Mutating a nanobody against a cupredoxin

The target is a cupredoxin from a Vulcanimicrobiota bacterium, possibly one domain of it.

Target sequence: MKKGRIALLVGTCLSLALAGCGGSTAGTGSGSSTPVYVHMNGGNEFLEPTVAVSPGEPVVFVNEDTEPHTVLGYHPSTGKLNPVINGDPAGTPGAGHPVATYTVRLKKPGIYAYYCSVHAVLAKTYGSAVQPAHRPGVHGYPGAMAGEIIVTTDPTLIAQNPASSAKKVLNGYFGG

Starting nanobody, numbered sequentially along the chain: EVQLVESGGGLVQAGGSLRLSCVASGITSLSDSVAWYRQPPGNERDWVATIYKGHAIYADSVKGRFTVSRDNAKNTLYLQMNSLEPEDTATYYCWDFFKLIWGQGTLVTVSS

The two are predicted to dock like this:
């Protein structure tokens, strides 16, 4: 059962069927290859709980913890999962091992909420809305492990990302 | 304990205006990422607008008619609603993304 989500790769090449698509994406290089990093740690939190990116720019979740975490998209207004964000970077067993990451690229402007299902639940509130809450029976920080990504064309908002979001590894215990 | 308290809802004629407020109660302040949602009768709650670090982002259905703003000294988020239409009838909710809390809502009814 191979449910690879990779089948979408050729879609970009298929736009070559348009007269205007010709290689322009191939010639661009990596002019905007500066990822925005979101760090998870043993405090069971996303250290940069709100980050902003341009459409299609990578957001890279970095698990700086020995325990696994998930990164699951959801809609706060309905509690339904949003499968455009769905990652589970593994814990790192020790020094010298590469950190596990999960990369997401979101093309539509908007606001994308996510949470860690290991450490949080989506509690029901008014009118079918949910809010993340600490998962009962899990030790550690009592707050809810959740965050959001803002996808915007406003460069002044993007420039306000936390300085930590520019660096892949923050804790030297976890090797690059 | 922190709660968000919305106010300013009421009955207004189509084409009219209304200003909603959302105040964080207690000793803590609204976070940098706060939003308005609305729930029309019998429907799902929909996103209206977000203000993040002073930058406003709007749903297409309200662009040009609604303005979100905040007053940090009063710890208050505002929604200025102009050119109201019957389709704007809903309970309006405040949401704080960092604190992960909802307000209890304020009802806006727009009559033709």
């Amino acid at each position: 059962m191979k449910k690879g989500r990779i089948a979408l790769l050729v879609g970009t090449c298929l736009s070559l069927a348009l007269a205007g698509c010709g290689g322009s994406t191939a010639g661009t290089g990596s002019g905007s290859s500066t990822p925005v990093y979101v760090h998870m740690n043993g405090g069971n939190e996303f250290l940069e709980p709100t980050v902003a990116v341009s459409p299609g720019e990578p957001v890279v979740f970095v698990n700086e913890d020995t325990e696994p975490h998930t990164v699951l998209g959801y809609h706060p207004s309905t509690g339904k999962l949003n499968p455009v964000i769905n990652g589970d970077p593994a814990g790192t067993p020790g020094a010298g091992h590469p950190v596990a990451t999960y990369t997401v690229r979101l093309k539509k402007p908007g606001i994308y909420a996510y949470y860690c299902s290991v450490h949080a639940v989506l509690a029901k509130t008014y009118g079918s809305a949910v809010q993340p809450a600490h998962r009962p029976g899990v030790h550690g920080y009592p707050g809810a492990m959740a965050g959001e990504i803002i996808v915007t064309t406003d460069p002044t908002l993007i420039a306000q990302n936390p300085a930590s979001s520019a660096k892949k590894v923050l804790n030297g215990y976890f090797g690059g | 304990e922190v709660q968000l308290v919305e106010s300013g809802g009421g009955l207004v004629q189509a084409g009219g205006s209304l200003r909603l407020s959302c105040v964080a109660s207690g000793i803590t302040s609204l976070s940098d990422s706060v939003a308005w949602y609305r729930q029309p009768p019998g429907n799902e709650r929909d996103w209206v607008a977000t203000i993040y670090k002073g930058h406003a982002i709007y749903a297409d259905s309200v662009k040009g008619r609604f303005t979100v703003s905040r007053d940090n000294a009063k710890n208050t988020l505002y929604l200025q609603m102009n050119s109201l239409e019957p389709e704007d009838t809903a309970t309006y909710y405040c949401w704080d993304f960092f604190k992960l809390i909802w307000g209890q809502g304020t009802l806006v009814t727009v009559s033709s």

Every structure and outcome here is a computed view of the interface, not a laboratory measurement.

1. The first mutant changes serine 33 to leucine in CDR1, and lysine 99 to asparagine and leucine 100 to phenylalanine in CDR3. It is predicted to strengthen binding and becomes the baseline. Leu33 trades serine's hydrogen bond to the target's Glu148 for packing against it. Phe100 leaves the target's Ala144 and Ala146, keeps Pro132 and gains Gln131, plausibly because a flat ring suits a proline and an amide. Position 99 has no steady contact either way.

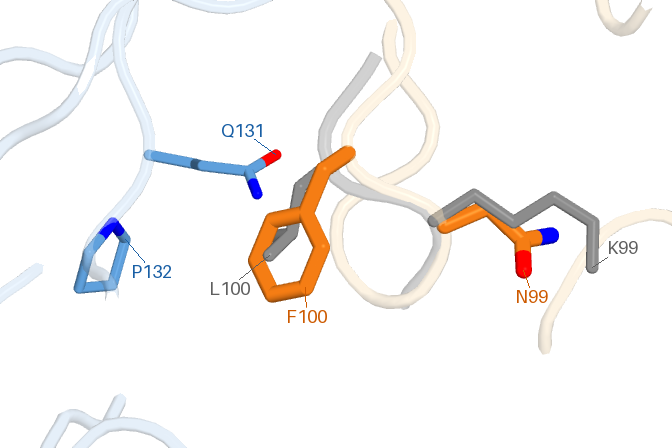
Leucine 100 to phenylalanine and lysine 99 to asparagine with the target's Gln131 and Pro132; old side chains are gray, new ones orange and target residues blue. Dashes in these pictures mark polar contacts in a single prediction; the text goes by what most predictions agree on, which may be fewer bonds.

2. Leucine 30 to phenylalanine in CDR1, with phenylalanine 97 to threonine in CDR3, is computed to be highly favorable, and both are carried forward. Residue 30 makes no lasting target contact before or after. Thr97 stays against the target's Glu148 but gives up Ile111. A small polar side chain may suit the carboxylate better, but the contacts, which also dwindle elsewhere, do not explain so large a gain.

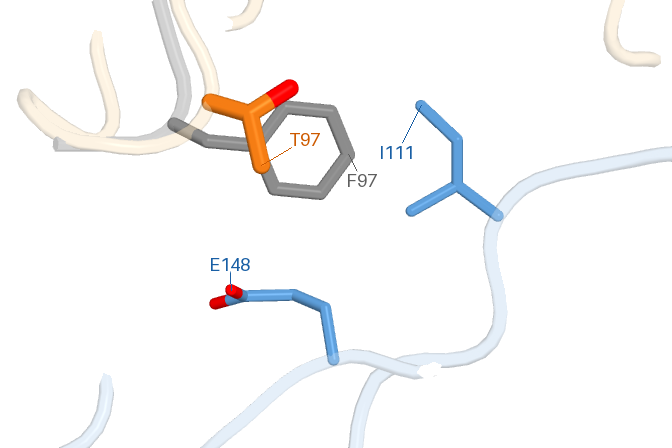
Phenylalanine 97 to threonine with the target's Ile111 and Glu148.

3. Tyrosine 52 to threonine in CDR2 and phenylalanine 98 to glycine in CDR3 are predicted to weaken binding sharply. The mutant cannot be placed reliably. In the baseline, Tyr52 spans the target's Thr50, Ile150 and Leu157, and Phe98 also meets that threonine, so losing both rings probably uncovers a largely hydrophobic patch.

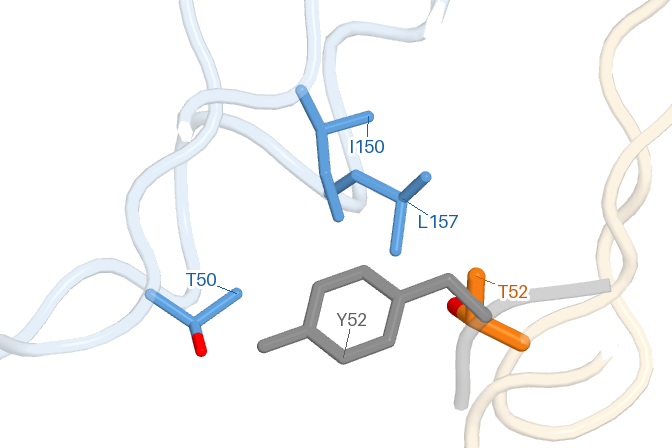
Tyrosine 52 to threonine, overlaid on the baseline pose, with the target's Thr50, Ile150 and Leu157.

4. Changing threonine 97 to glycine and phenylalanine 100 to proline is computed to be very unfavorable. The pose shifts, Gly97 only grazes the target's Glu148, and Pro100 keeps Gln131 but loses Pro132. Glycine loosens a backbone and proline constrains it, so CDR3 may lose shape as well as surface.

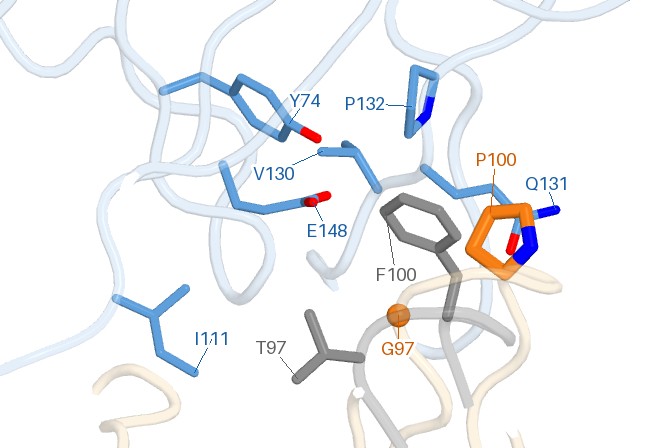
Phenylalanine 100 to proline and threonine 97 to glycine near the target's Gln131, Pro132 and Glu148.

5. With leucine 33 to phenylalanine, tyrosine 52 to isoleucine and phenylalanine 98 to methionine, predicted binding is far weaker. No dependable pose emerges. Baseline Leu33 and Tyr52 both lean on the target's Ile150, and Phe98 on its Thr50. The replacements are all hydrophobic, which suggests that shape matters too.

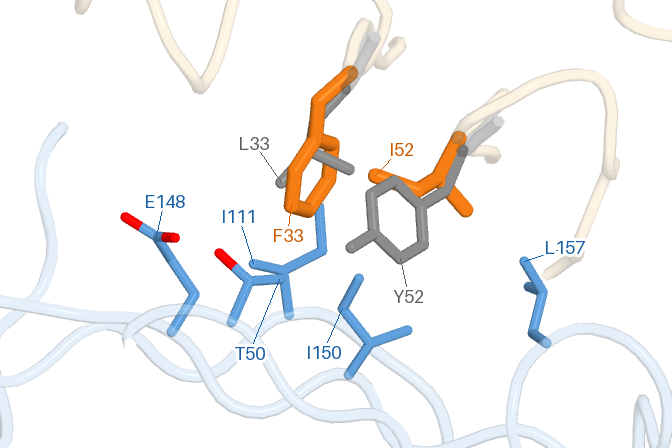
Tyrosine 52 to isoleucine and leucine 33 to phenylalanine, overlaid on the baseline pose, near the target's Thr50, Ile150 and Leu157.

6. Next come histidine 55 to asparagine and isoleucine 57 to methionine in CDR2, plus phenylalanine 100 to leucine, a set computed to be strongly unfavorable. The pose becomes uncertain. His55 had rested against the target's helical Thr156 and Leu157, Ile57 against Thr152, and Phe100 against Gln131 and Pro132. With separate patches disturbed together, no one mutation can be blamed.

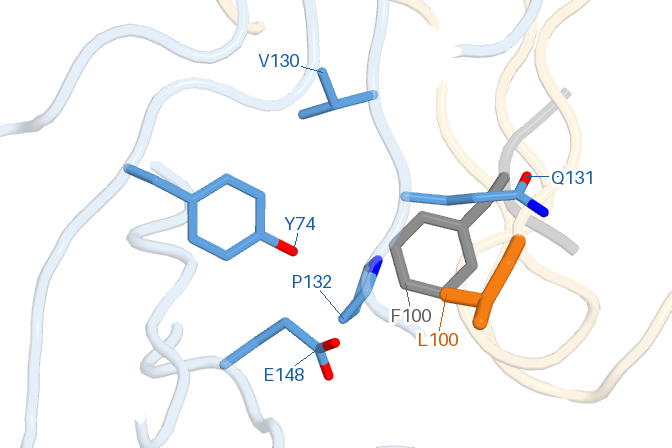
Phenylalanine 100 to leucine near the target's Tyr74, Gln131 and Pro132.

7. Threonine 50 to tryptophan in the nanobody's CDR2, alongside phenylalanine 100 to tyrosine, is predicted to weaken binding greatly. Yet Trp50 keeps the target's Ile111 and adds Ile150 and Leu157, while Tyr100 retains Gln131 and Pro132. The nanobody's Ile57 moves from the target's Thr152 to Asp154, so the indole may crowd CDR2, although the contacts give no clear explanation.

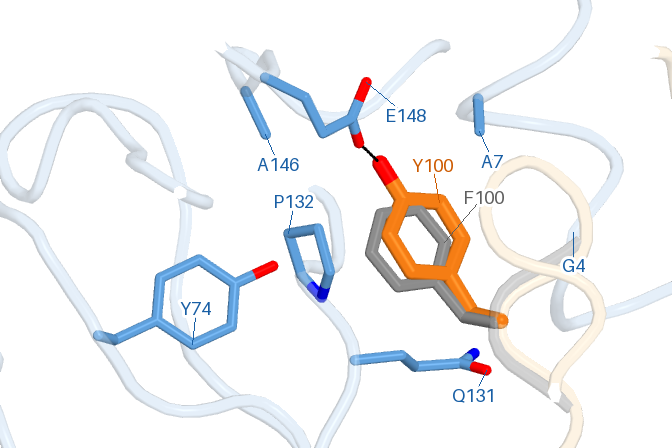
Phenylalanine 100 to tyrosine, with the old binder overlaid on the new pose, near the target's Tyr74, Gln131 and Pro132.

8. Pairing alanine 35 to valine in CDR1 with tyrosine 52 to isoleucine is computed to be very unfavorable. The binding position is left unresolved. Ala35 only brushes the target's Ile111, but that need not mean there is room for valine, and isoleucine probably cannot match tyrosine's reach across the target's Thr50, Ile150 and Leu157.

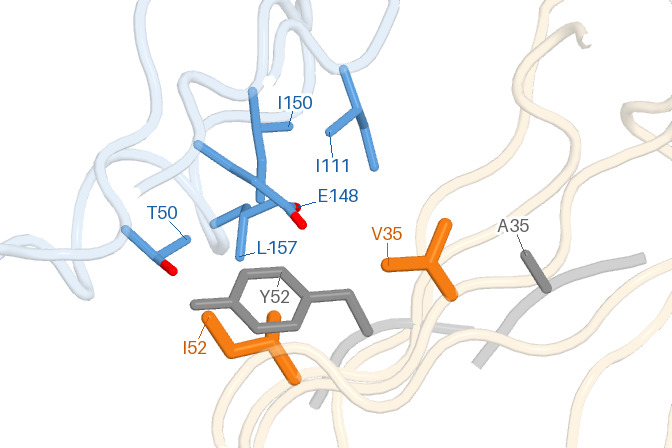
Tyrosine 52 to isoleucine and alanine 35 to valine near the target's Thr50, Ile111, Ile150 and Leu157.

9. Isoleucine 57 to threonine, tryptophan 95 to leucine in CDR3 and phenylalanine 100 to isoleucine together give much weaker predicted binding. No placement is convincing. Trp95 and Phe100 had each met a target proline, Pro76 and Pro132 respectively, and aliphatic side chains may replace those ring faces poorly. Thr57 also offers the target's Thr152 less nonpolar surface.

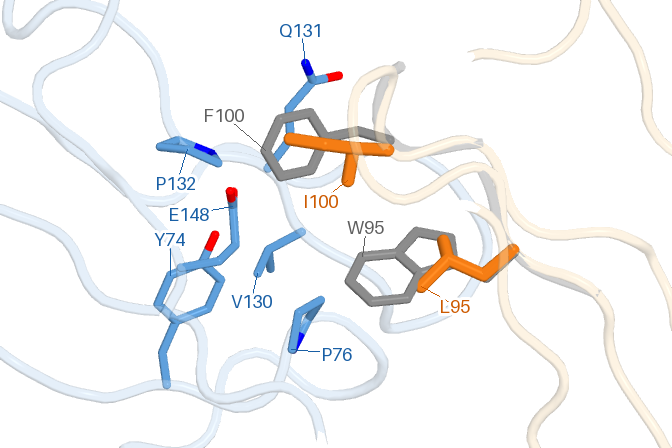
Phenylalanine 100 to isoleucine and tryptophan 95 to leucine, overlaid on the baseline pose, near the target's Pro76, Gln131 and Pro132.

10. Mutating the nanobody's threonine 50 to alanine and tyrosine 52 to lysine is predicted to weaken binding substantially. Ala50 hardly reaches the target's Ile111. Lys52 keeps Leu157 but loses the target's Thr50 and Ile150, and a flexible, charged chain is probably poor cover for this surface.

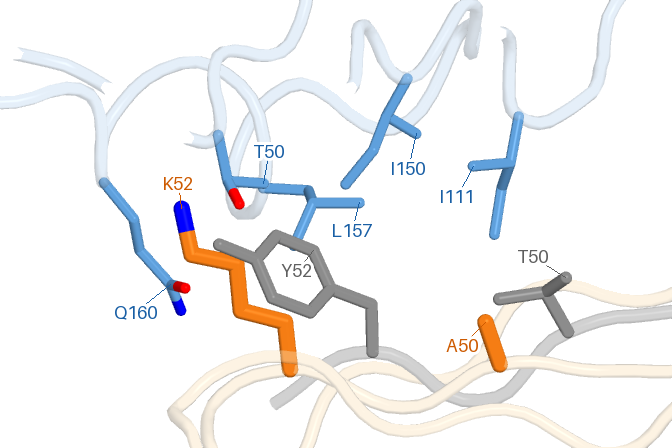
Tyrosine 52 to lysine and threonine 50 to alanine near the target's Ile111, Ile150 and Leu157.

11. Alanine 35 to leucine with tyrosine 52 to histidine is computed to be highly unfavorable. Leu35 does press against the target's Ile111, and His52 hydrogen-bonds to Gln160, but all of tyrosine's contacts are gone. The pose shifts, pulling the nanobody's Trp47 off the target's Pro109 and Gly110, and its Thr50 off Ile111. The new contacts apparently cannot repay these losses.

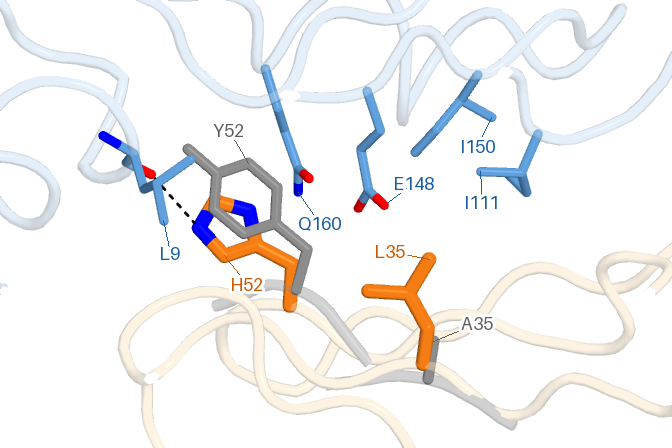
Tyrosine 52 to histidine and alanine 35 to leucine, with the old binder overlaid on the new pose, near the target's Ile111, Ile150 and Gln160.

12. For alanine 35 to phenylalanine, threonine 97 to tyrosine and phenylalanine 100 to asparagine, the prediction is a steep fall in binding. The mutant finds no trustworthy pose. Two rings replace small residues beside the target's Ile111 and Glu148, perhaps crowding them, while the ring against Gln131 and Pro132 disappears.

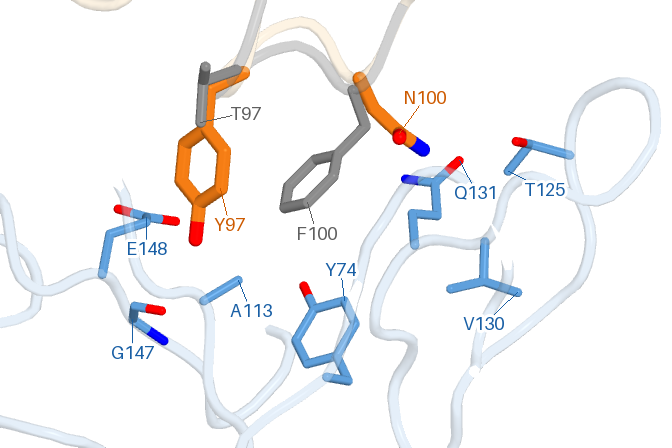
Phenylalanine 100 to asparagine and threonine 97 to tyrosine, overlaid on the baseline pose, near the target's Tyr74, Gln131 and Glu148.

13. Phenylalanine 98 to tryptophan and phenylalanine 100 to tryptophan are predicted to weaken binding. Trp98 keeps its packing against the target's Thr50 and adds hydrogen bonds to it and Glu148. Trp100 adds the target's Tyr74 to Gln131 and Pro132. These richer contacts do not account for the decline.

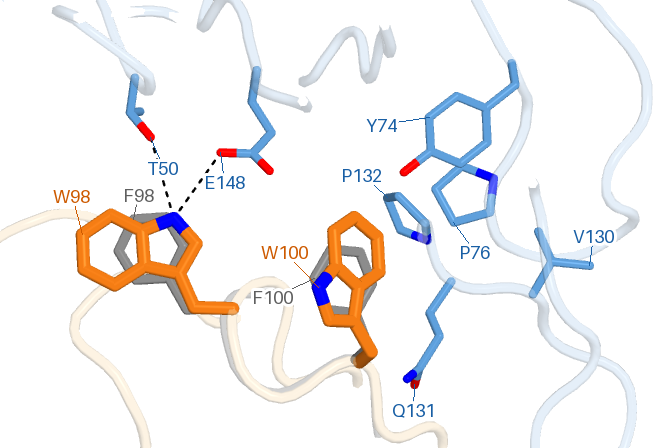
Phenylalanine 98 to tryptophan and phenylalanine 100 to tryptophan near the target's Thr50, Tyr74, Pro132 and Glu148.

14. In CDR2, alanine 56 to lysine and isoleucine 57 to leucine are computed to be favorable, giving a new baseline. Residue 56 has no stable target contact in either form. Leu57 keeps the target's Thr152 and adds Asp154 and Leu157, while the nanobody's His55 regains a hydrogen bond to Thr156. Branching farther from the backbone may let leucine fit the start of this helix, though the lysine could also contribute.

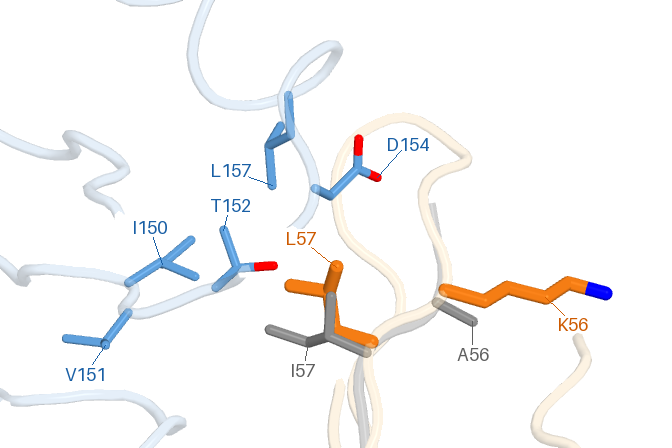
Isoleucine 57 to leucine and alanine 56 to lysine near the target's Thr152, Asp154 and Leu157.

15. Leucine 33 to serine, threonine 97 to phenylalanine and phenylalanine 100 to leucine restore three starting residues and are predicted to weaken binding severely. The pose is no longer well defined. In the baseline, Leu33 covers the target's Ile111, Glu148 and Ile150, Thr97 skims the first two, and Phe100 adds a backbone hydrogen bond to Thr125 to its packing. The result supports these three residues as a group.

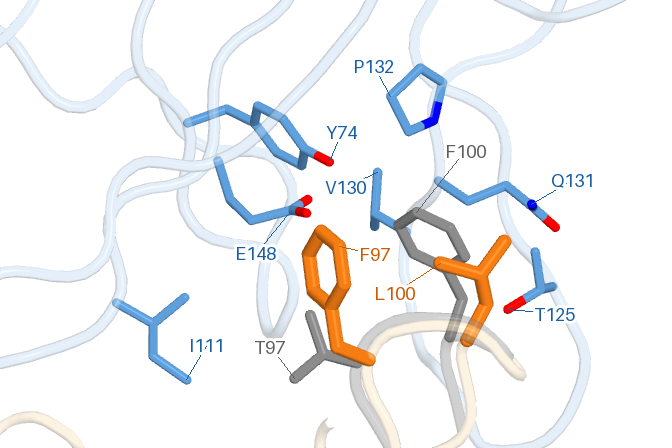
Phenylalanine 100 to leucine and threonine 97 to phenylalanine, overlaid on the baseline pose, near the target's Thr125, Gln131, Pro132 and Glu148.

Mutant 14 is the best overall, with a confidently modelled interface and far stronger predicted binding than the start. It carries the mutations Phe30, Leu33, Lys56, Leu57, Thr97, Asn99 and Phe100.

Final nanobody: EVQLVESGGGLVQAGGSLRLSCVASGITSFSDLVAWYRQPPGNERDWVATIYKGHKLYADSVKGRFTVSRDNAKNTLYLQMNSLEPEDTATYYCWDTFNFIWGQGTLVTVSS

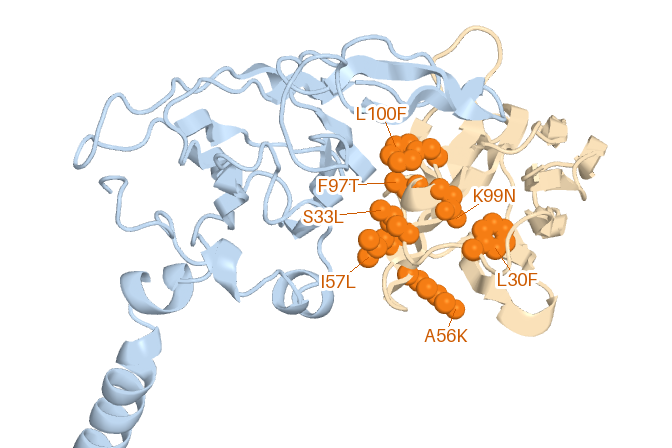
The final complex, target pale blue and nanobody pale orange, with side chains that differ from the start as orange spheres.

The predictions favor close hydrophobic cover of the target's Ile111, Ile150 and Leu157, supplied by leucines at nanobody positions 33 and 57, threonine at 50 and tyrosine at 52. Nanobody His55 adds hydrogen bonds to the target's Asp154, Thr156 and Gln160. They also favor aromatic rings beside target prolines, Trp95 at Pro76 and Phe100 at Pro132, with a modest threonine at 97 near the target's Glu148. Framework residues Arg45, Trp47 and Trp102, never varied, complete the interface.

The predictions argue against replacing the nanobody's Tyr52, Phe98 or Phe100, enlarging its Ala35, or adding bulk merely to gain contacts. No mutation was tried alone, so each of these preferences is an inference from combinations.